# Minibinder variants against the DDX43 helicase C-terminal domain

The target is the helicase C-terminal domain of human probable ATP-dependent RNA helicase DDX43.

Target sequence: SVKQNIIVTTEEEKWSHMQTFLQSMSSTDKVIVFVSRKAVADHLSSDLILGNISVESLHGDREQRDREKALENFKTGKVRILIATDLASRGLDVHDVTHVYNFDFPRNIEEYVHRIGRTGRAGRTGVSITTLTRNDWRVASELINILERANQSIPEELVSMA

Starting binder sequence: QRFSPFFIGAEKDPLYRRVYAQVKDFSPEQAEAFLRANRGDPALARAIAQALIYLAFYNPDLRNSPPLLALIRETFEELRRQ

A model of the two together, with the target as the first chain:
């Protein structure tokens, strides 16, 4: 199962929310951070590296050899933060992911379900954290329906967007 | 503070491309020396710092060098003040 946490915020505040989460991670936590575009993945990776935070990233421009190395580092726990686009995450088979962090809301609700399914595997409970802005209003009703069906908390800010 | 604004459009800049080719095989110590030697030229310092952080995606010697990362941060902070 997956506990689904929703944060309604602004584009400017997304980074601060993610930093707060990353600072709260225990030593056994592994997180996949999903972003909408390769450029966002590169920018977040650069900011994290310059902040002395270990991170790997997957996106379509990485050679297969580099992708395999990044995945090995993530699987073994050498690196506990993996930044990925939806396309680059296809075929990931990592069973001990504890958190999915949706930095950008995905293109549609089907991708949301696929993303959060990367945690909560092998009998474990997972956690998803999703930041939304007012520009994501079109998905609010569908997201509320998913949260209701999964008996999850629905923040008032999300309801007001719908 | 975010440093990502310095990276927008970098890969299309001819100066960046030339610098990237020049520094791609540098050790962390060589990278530090080169960046320090060019701190007085804002455009060149920016291109060097940009190239080095992108190389760090694939080069753990660069990624795991605290003096180099500190120098890159200092370089971007100096550029931000200009």
């Amino acid at each position: 199962s997956v506990k689904q946490n929703i944060i309604v915020t602004t584009e400017e505040e997304k980074w601060s929310h993610m930093q707060t989460f990353l600072q709260s991670m225990s030593s056994t936590d592994k997180v996949i951070v999903f972003v909408s575009r390769k450029a966002v993945a590169d920018h977040l990776s650069s900011d994290l590296i310059l902040g002395n935070i270990s991170v790997e990233s997957l996106h379509g421009d990485r050679e297969q050899r580099d992708r395999e190395k990044a995945l090995e580092n993530f699987k073994t726990g050498k690196v506990r933060i993996l930044i990925a686009t939806d396309l680059a995450s296809r075929g990931l088979d990592v069973h001990d992911v504890t958190h999915v962090y949706n930095f950008d809301f995905p293109r549609n609700i089907e991708e949301y379900v696929h993303r959060i399914g990367r945690t909560g595997r092998a009998g474990r409970t997972g956690v998803s954290i999703t930041t939304l802005t007012r520009n994501d209003w079109r998905v609010a009703s569908e997201l509320i329906n998913i949260l209701e069906r999964a008996n999850q908390s629905i923040p008032e800010e999300l309801v007001s967007m719908a | 503070q975010r440093f990502s604004p310095f990276f927008i459009g970098a890969e299309k800049d001819p100066l960046y491309r030339r610098v990237y080719a020049q520094v791609k095989d540098f050790s962390p110590e060589q990278a530090e020396a080169f960046l320090r030697a060019n701190r007085g030229d804002p455009a060149l310092a920016r291109a060097i710092a940009q190239a080095l952080i992108y190389l760090a995606f694939y080069n753990p010697d660069l990624r795991n060098s605290p003096p180099l990362l500190a120098l890159i941060r200092e370089t971007f902070e100096e550029l931000r003040r200009q």

All structures and effects on binding here are a prediction model's presumably reasonable guesses, not measurements.

## Helix 5 and the target's I49 and L50

The first step makes the mutation L69V in binder helix 5, where leucine rests against target I49. The change is computed to be unfavorable, so the starting design remains the parent, the best design so far. Valine touches target I49 and L50, while binder S4 loses a hydrogen bond to target D47 and other contacts rearrange. The smaller side chain may alter how the binder sits.

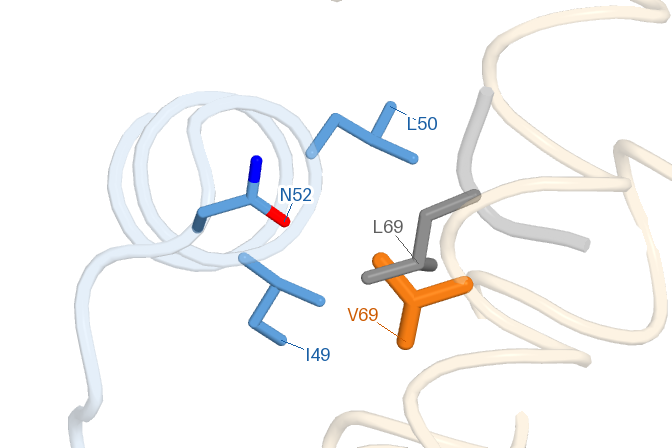
L69V beside target I49, L50 and N52, with the old side chain gray, the new one orange and target residues blue. In every panel, a dashed line is a polar contact in that particular model; the text follows the consensus of the predictions, so the two can differ.

One turn along, I72M replaces an isoleucine lying against target L50. This is computed to be neutral, and the parent stays. Methionine meets the same leucine, suggesting that either nonpolar side chain can cover it.

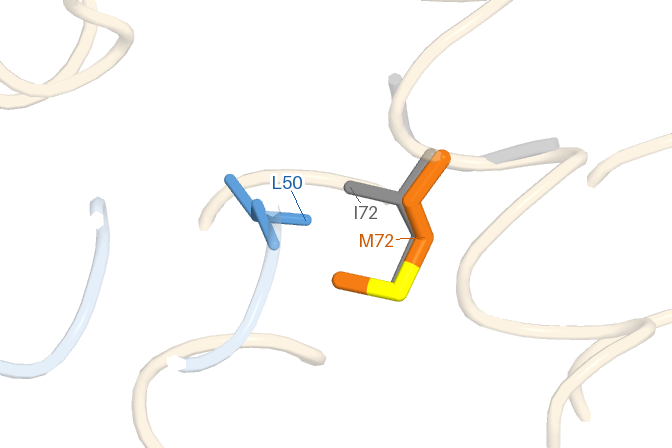
I72M next to target L50.

L69I returns to the leucine that contacts target I49. The computed effect is negligible, and L69 is retained. Isoleucine reaches target I49 and L50, as valine does, so valine's penalty more likely comes from its size than from its branching.

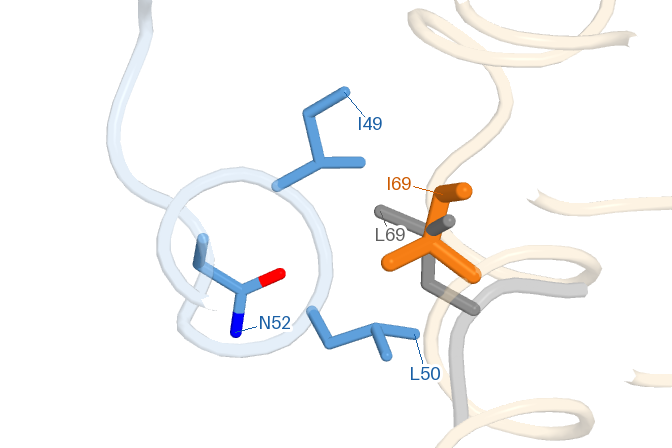
L69I with target I49, L50 and N52.

## The N-terminal loop and helix 3 along target D42 to D47

F7K puts lysine in place of a loop phenylalanine that lies on target H43 and S46. It is computed to be strongly unfavorable and is dropped. The binder can no longer be placed reliably, so there are no new contacts to read. A flexible, charged chain is probably a poor substitute for the ring's broad packing surface.

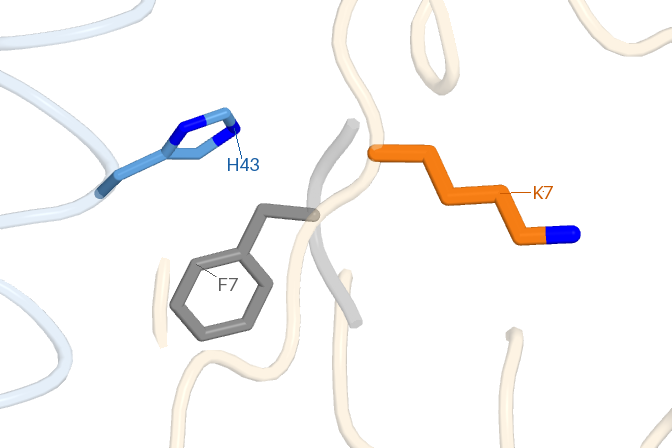
F7K near target H43, with the old binder overlaid on the new pose.

In helix 3, Y54K changes a tyrosine that touches target D42. The computed result is essentially unchanged, leaving the parent in place. Lysine forms a salt bridge with D42 but also approaches the target's positive K38, so attraction and repulsion may cancel.

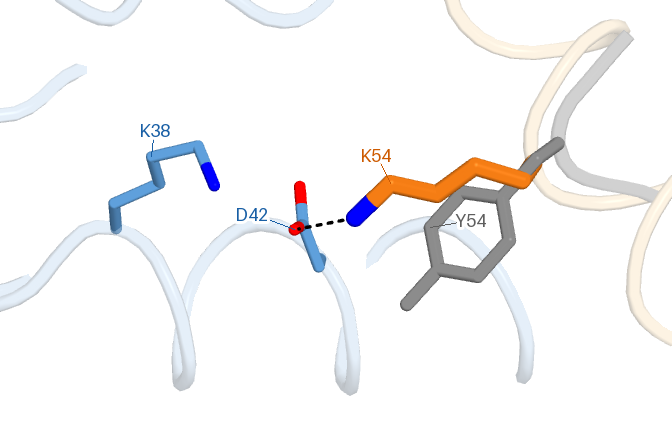
Y54K with target K38 and D42.

F57V shrinks a helix 3 residue whose ring spans target D42, S45, S46 and I49. The mutation is computed to be favorable, and V57 enters the parent. Valine keeps the contacts with S45 and I49, and neighboring binder Y58 gains a hydrogen bond to target D42. Removing the ring plausibly gives that acidic group room to meet a polar partner.

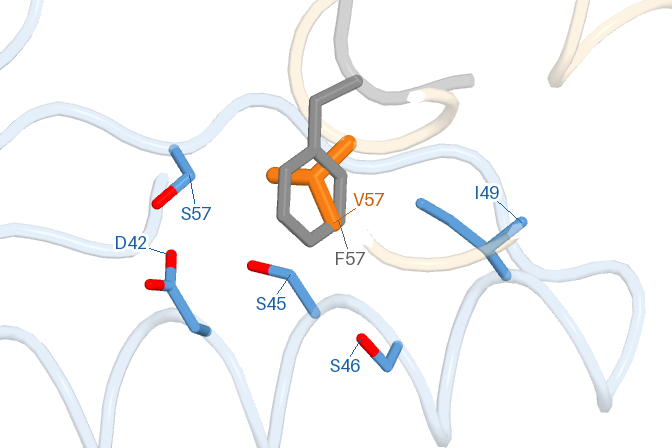
F57V among target D42, S45, S46, I49 and S57.

Next comes S4A/F26K/F34Y. Binder S4 touches target H43 and hydrogen-bonds to target D47 through both backbone and side chain, while F26 and F34 have no consistent contact with the target. Together the mutations are computed to be highly unfavorable, and none is kept. No dependable binding arrangement emerges. Either a changed loop contact or a disturbed binder fold could be responsible, and this step cannot separate them.

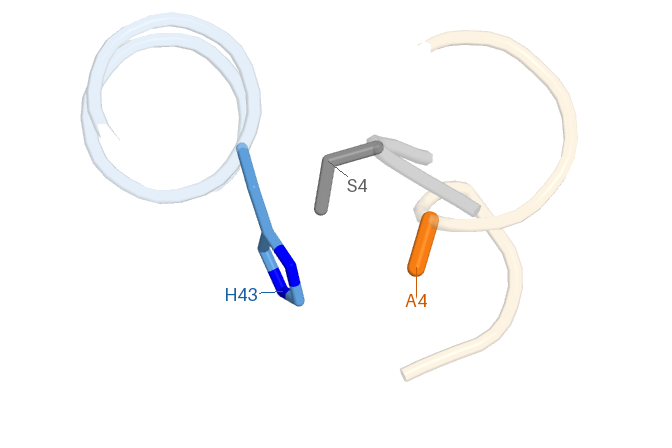
S4A near target H43, with the old binder superimposed on the new pose.

S4L/Y54I/P60E changes the same serine along with Y54, which in this parent touches target D42 and hydrogen-bonds to target H43, and P60, a helix 4 residue with no regular target partner. The set is computed to be slightly favorable and is carried forward. L4 stays on H43 but gives up the bonds to target D47, and binder R2 loses its salt bridge to that aspartate. I54 rests on D42. E60 forms a salt bridge with target K69, although it also nears the negative target E56. The new charge pair and nonpolar packing may outweigh the losses, but no single mutation can take the credit.

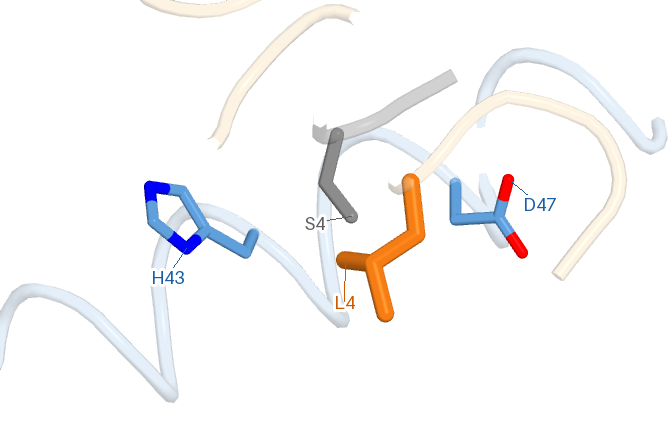
S4L with target H43 and D47.

## Around target L50

F3Y adds a hydroxyl to a loop residue whose ring covers target L50 and whose backbone hydrogen-bonds to target D47. With the change computed to be neutral, F3 stays. Tyrosine preserves both interactions, which suggests that the ring and backbone do the work here.

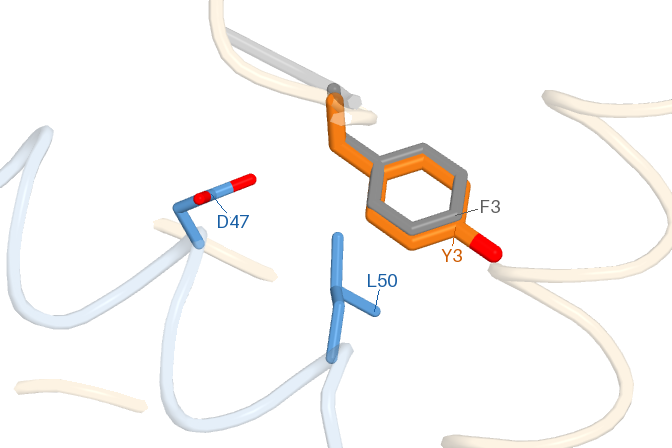
F3Y beside target D47 and L50.

Q1K/A56M/F76L alters separate parts of the binder. Q1 touches target W15 and hydrogen-bonds to the backbone of target E12, A56 in helix 3 grazes target I49, and F76 in helix 5 leans on target L50. This combination is computed to be unfavorable and is set aside. K1 only brushes target D47, and L76 scarcely reaches L50. M56 covers target S46, I49 and L50, while binder I53 stops packing against S46 and I49. Methionine may displace existing packing, though the losses at positions 1 and 76 could matter as much.

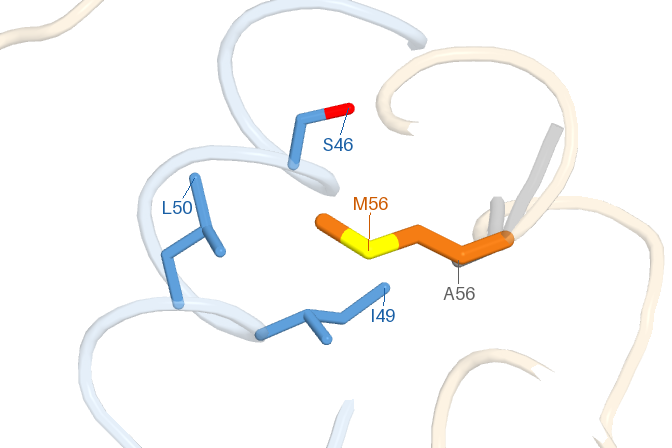
A56M against target S46, I49 and L50.

In I8L/R73Y, the loop isoleucine being replaced has only a glancing contact with target H43. The helix 5 arginine lies on target L50 and hydrogen-bonds to its backbone and to target N52. The pair is computed to be slightly favorable and becomes the parent. L8 makes no lasting target contact, and Y73 keeps the packing on L50 without the hydrogen bonds. An aromatic ring may suit this leucine better than a charged chain does.

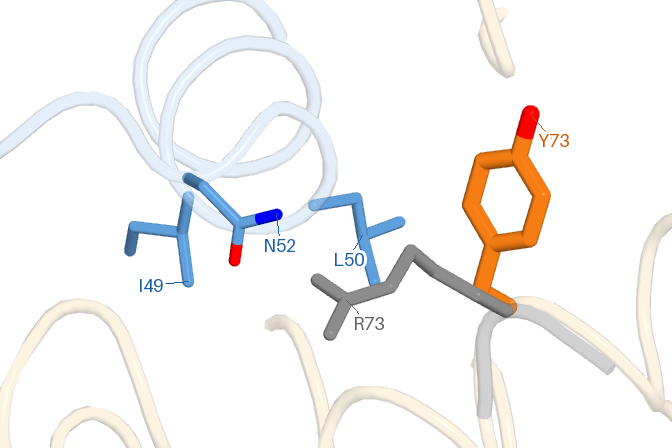
R73Y with target I49, L50 and N52.

Y73R removes that tyrosine from target L50 while leaving binder L8 in place. The reversal is computed to be unfavorable, so Y73 is kept. Arginine recovers its hydrogen bonds to target N52 and the L50 backbone, but these may not repay the cost of ordering a long side chain and stripping water from its charge. Because only one position changes, this step supports a predicted benefit from tyrosine itself.

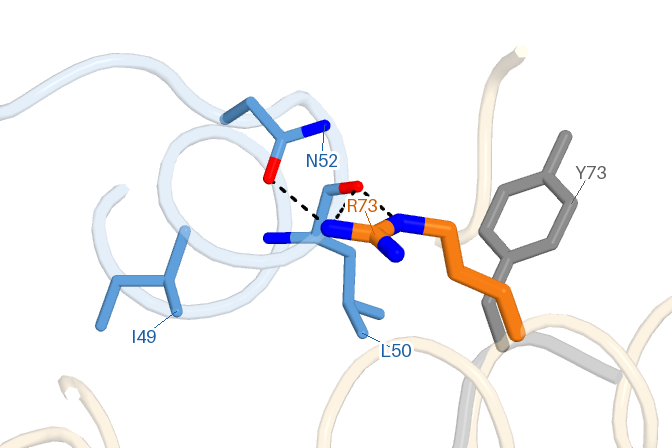
Y73R with target I49, L50 and N52.

## Helix 3 and the contacts on either side

V57W/Y58D/F76W replaces the valine on target S45, the phenylalanine on target L50, and a tyrosine that hydrogen-bonds to target K38, D42 and H59 and lies against target R62. The variant is computed to be strongly unfavorable, and the parent is unchanged. Its placement on the target is too uncertain to assign contacts. The tryptophans may crowd the interface, and aspartate may repel target D42, but these effects are not isolated.

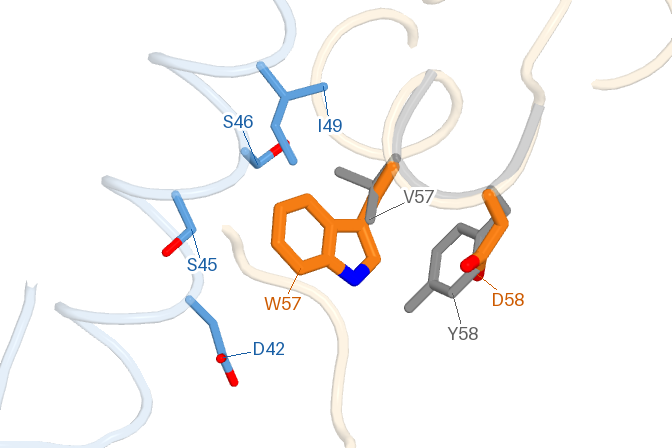
V57W and Y58D near target D42, S45, S46 and I49, with the old binder overlaid on the new pose.

R2S/I53A/Y58K changes that same tyrosine together with R2, which touches target W15 and again forms a salt bridge with target D47, and I53, which sits on target S46, I49 and L50. Overall it is computed to be about neutral and is not adopted. S2 hydrogen-bonds to D47, the A53 backbone bonds to S46, and K58 touches target H59 near the like-charged target K38. Binder L4 gains packing on target W15, L44 and D47, which may offset the lost contacts.

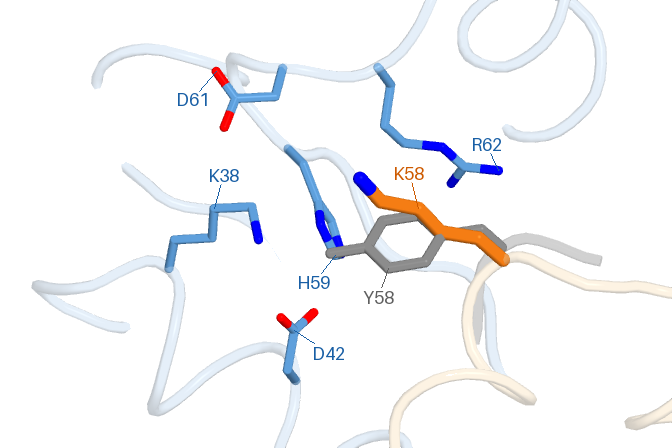
Y58K among target K38, D42, H59, D61 and R62.

F3K/L4N/I53F swaps out the ring on target D47 and L50, the leucine on target H43, and the isoleucine on target S46, I49 and L50. The computed effect is severely unfavorable, and the mutations are discarded. No trustworthy complex is predicted. A more polar loop may lose its packing, or phenylalanine may be too bulky at position 53, or both.

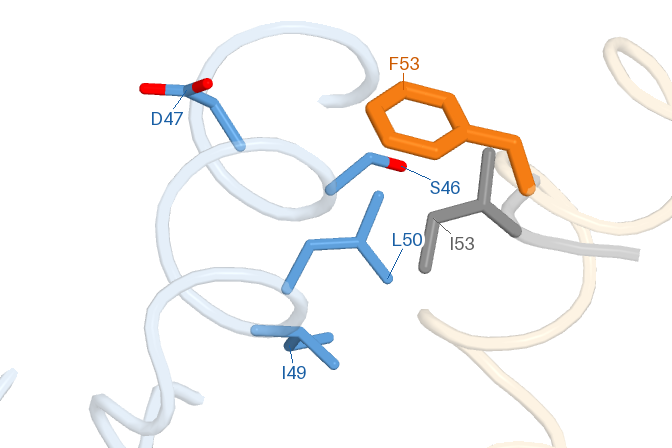
I53F with target S46, D47, I49 and L50.

## The whole interface

The best design carries S4L/I8L/Y54I/F57V/P60E/R73Y. It is computed to be far more favorable than the start, and its interface is predicted with confidence.

Final binder sequence: QRFLPFFLGAEKDPLYRRVYAQVKDFSPEQAEAFLRANRGDPALARAIAQALIILAVYNEDLRNSPPLLALIYETFEELRRQ

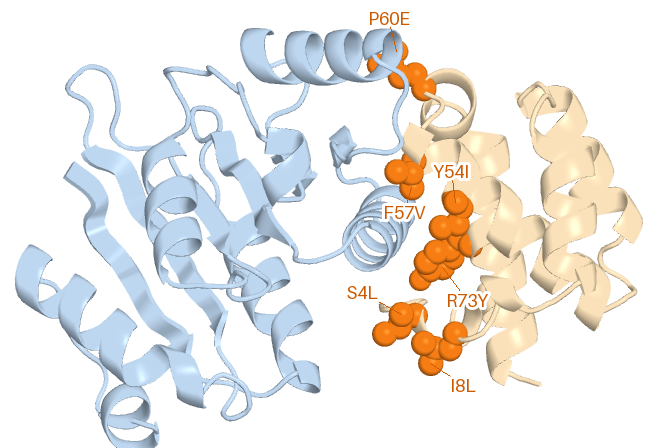
The final complex, with the target pale blue, the binder pale orange and side chains that differ from the start as orange spheres.

The predictions favor nonpolar and aromatic cover for target I49 and L50, supplied by binder F3, I53, L69, I72, Y73 and F76. Position 69 does better with leucine or isoleucine than valine, and position 73 with tyrosine than arginine. Along the same target helix, they favor a ring at binder position 7 over H43 and S46 and a compact side chain at position 57 over S45, and they accept leucine at position 4.

Polar contacts surround this packing: binder R2 and the F3 backbone meet target D47, Y58 meets target K38, D42 and H59, E60 meets target K69 and N73, and R63 pairs with target E56. Some contacts appear replaceable, since R2, I53 and Y58 can change together at little predicted cost. The predictions argue against lysine at position 7 and, less certainly because the mutations come in groups, against a polar pair at positions 3 and 4, added bulk at 53, 56 or 57, and an acidic residue at 58.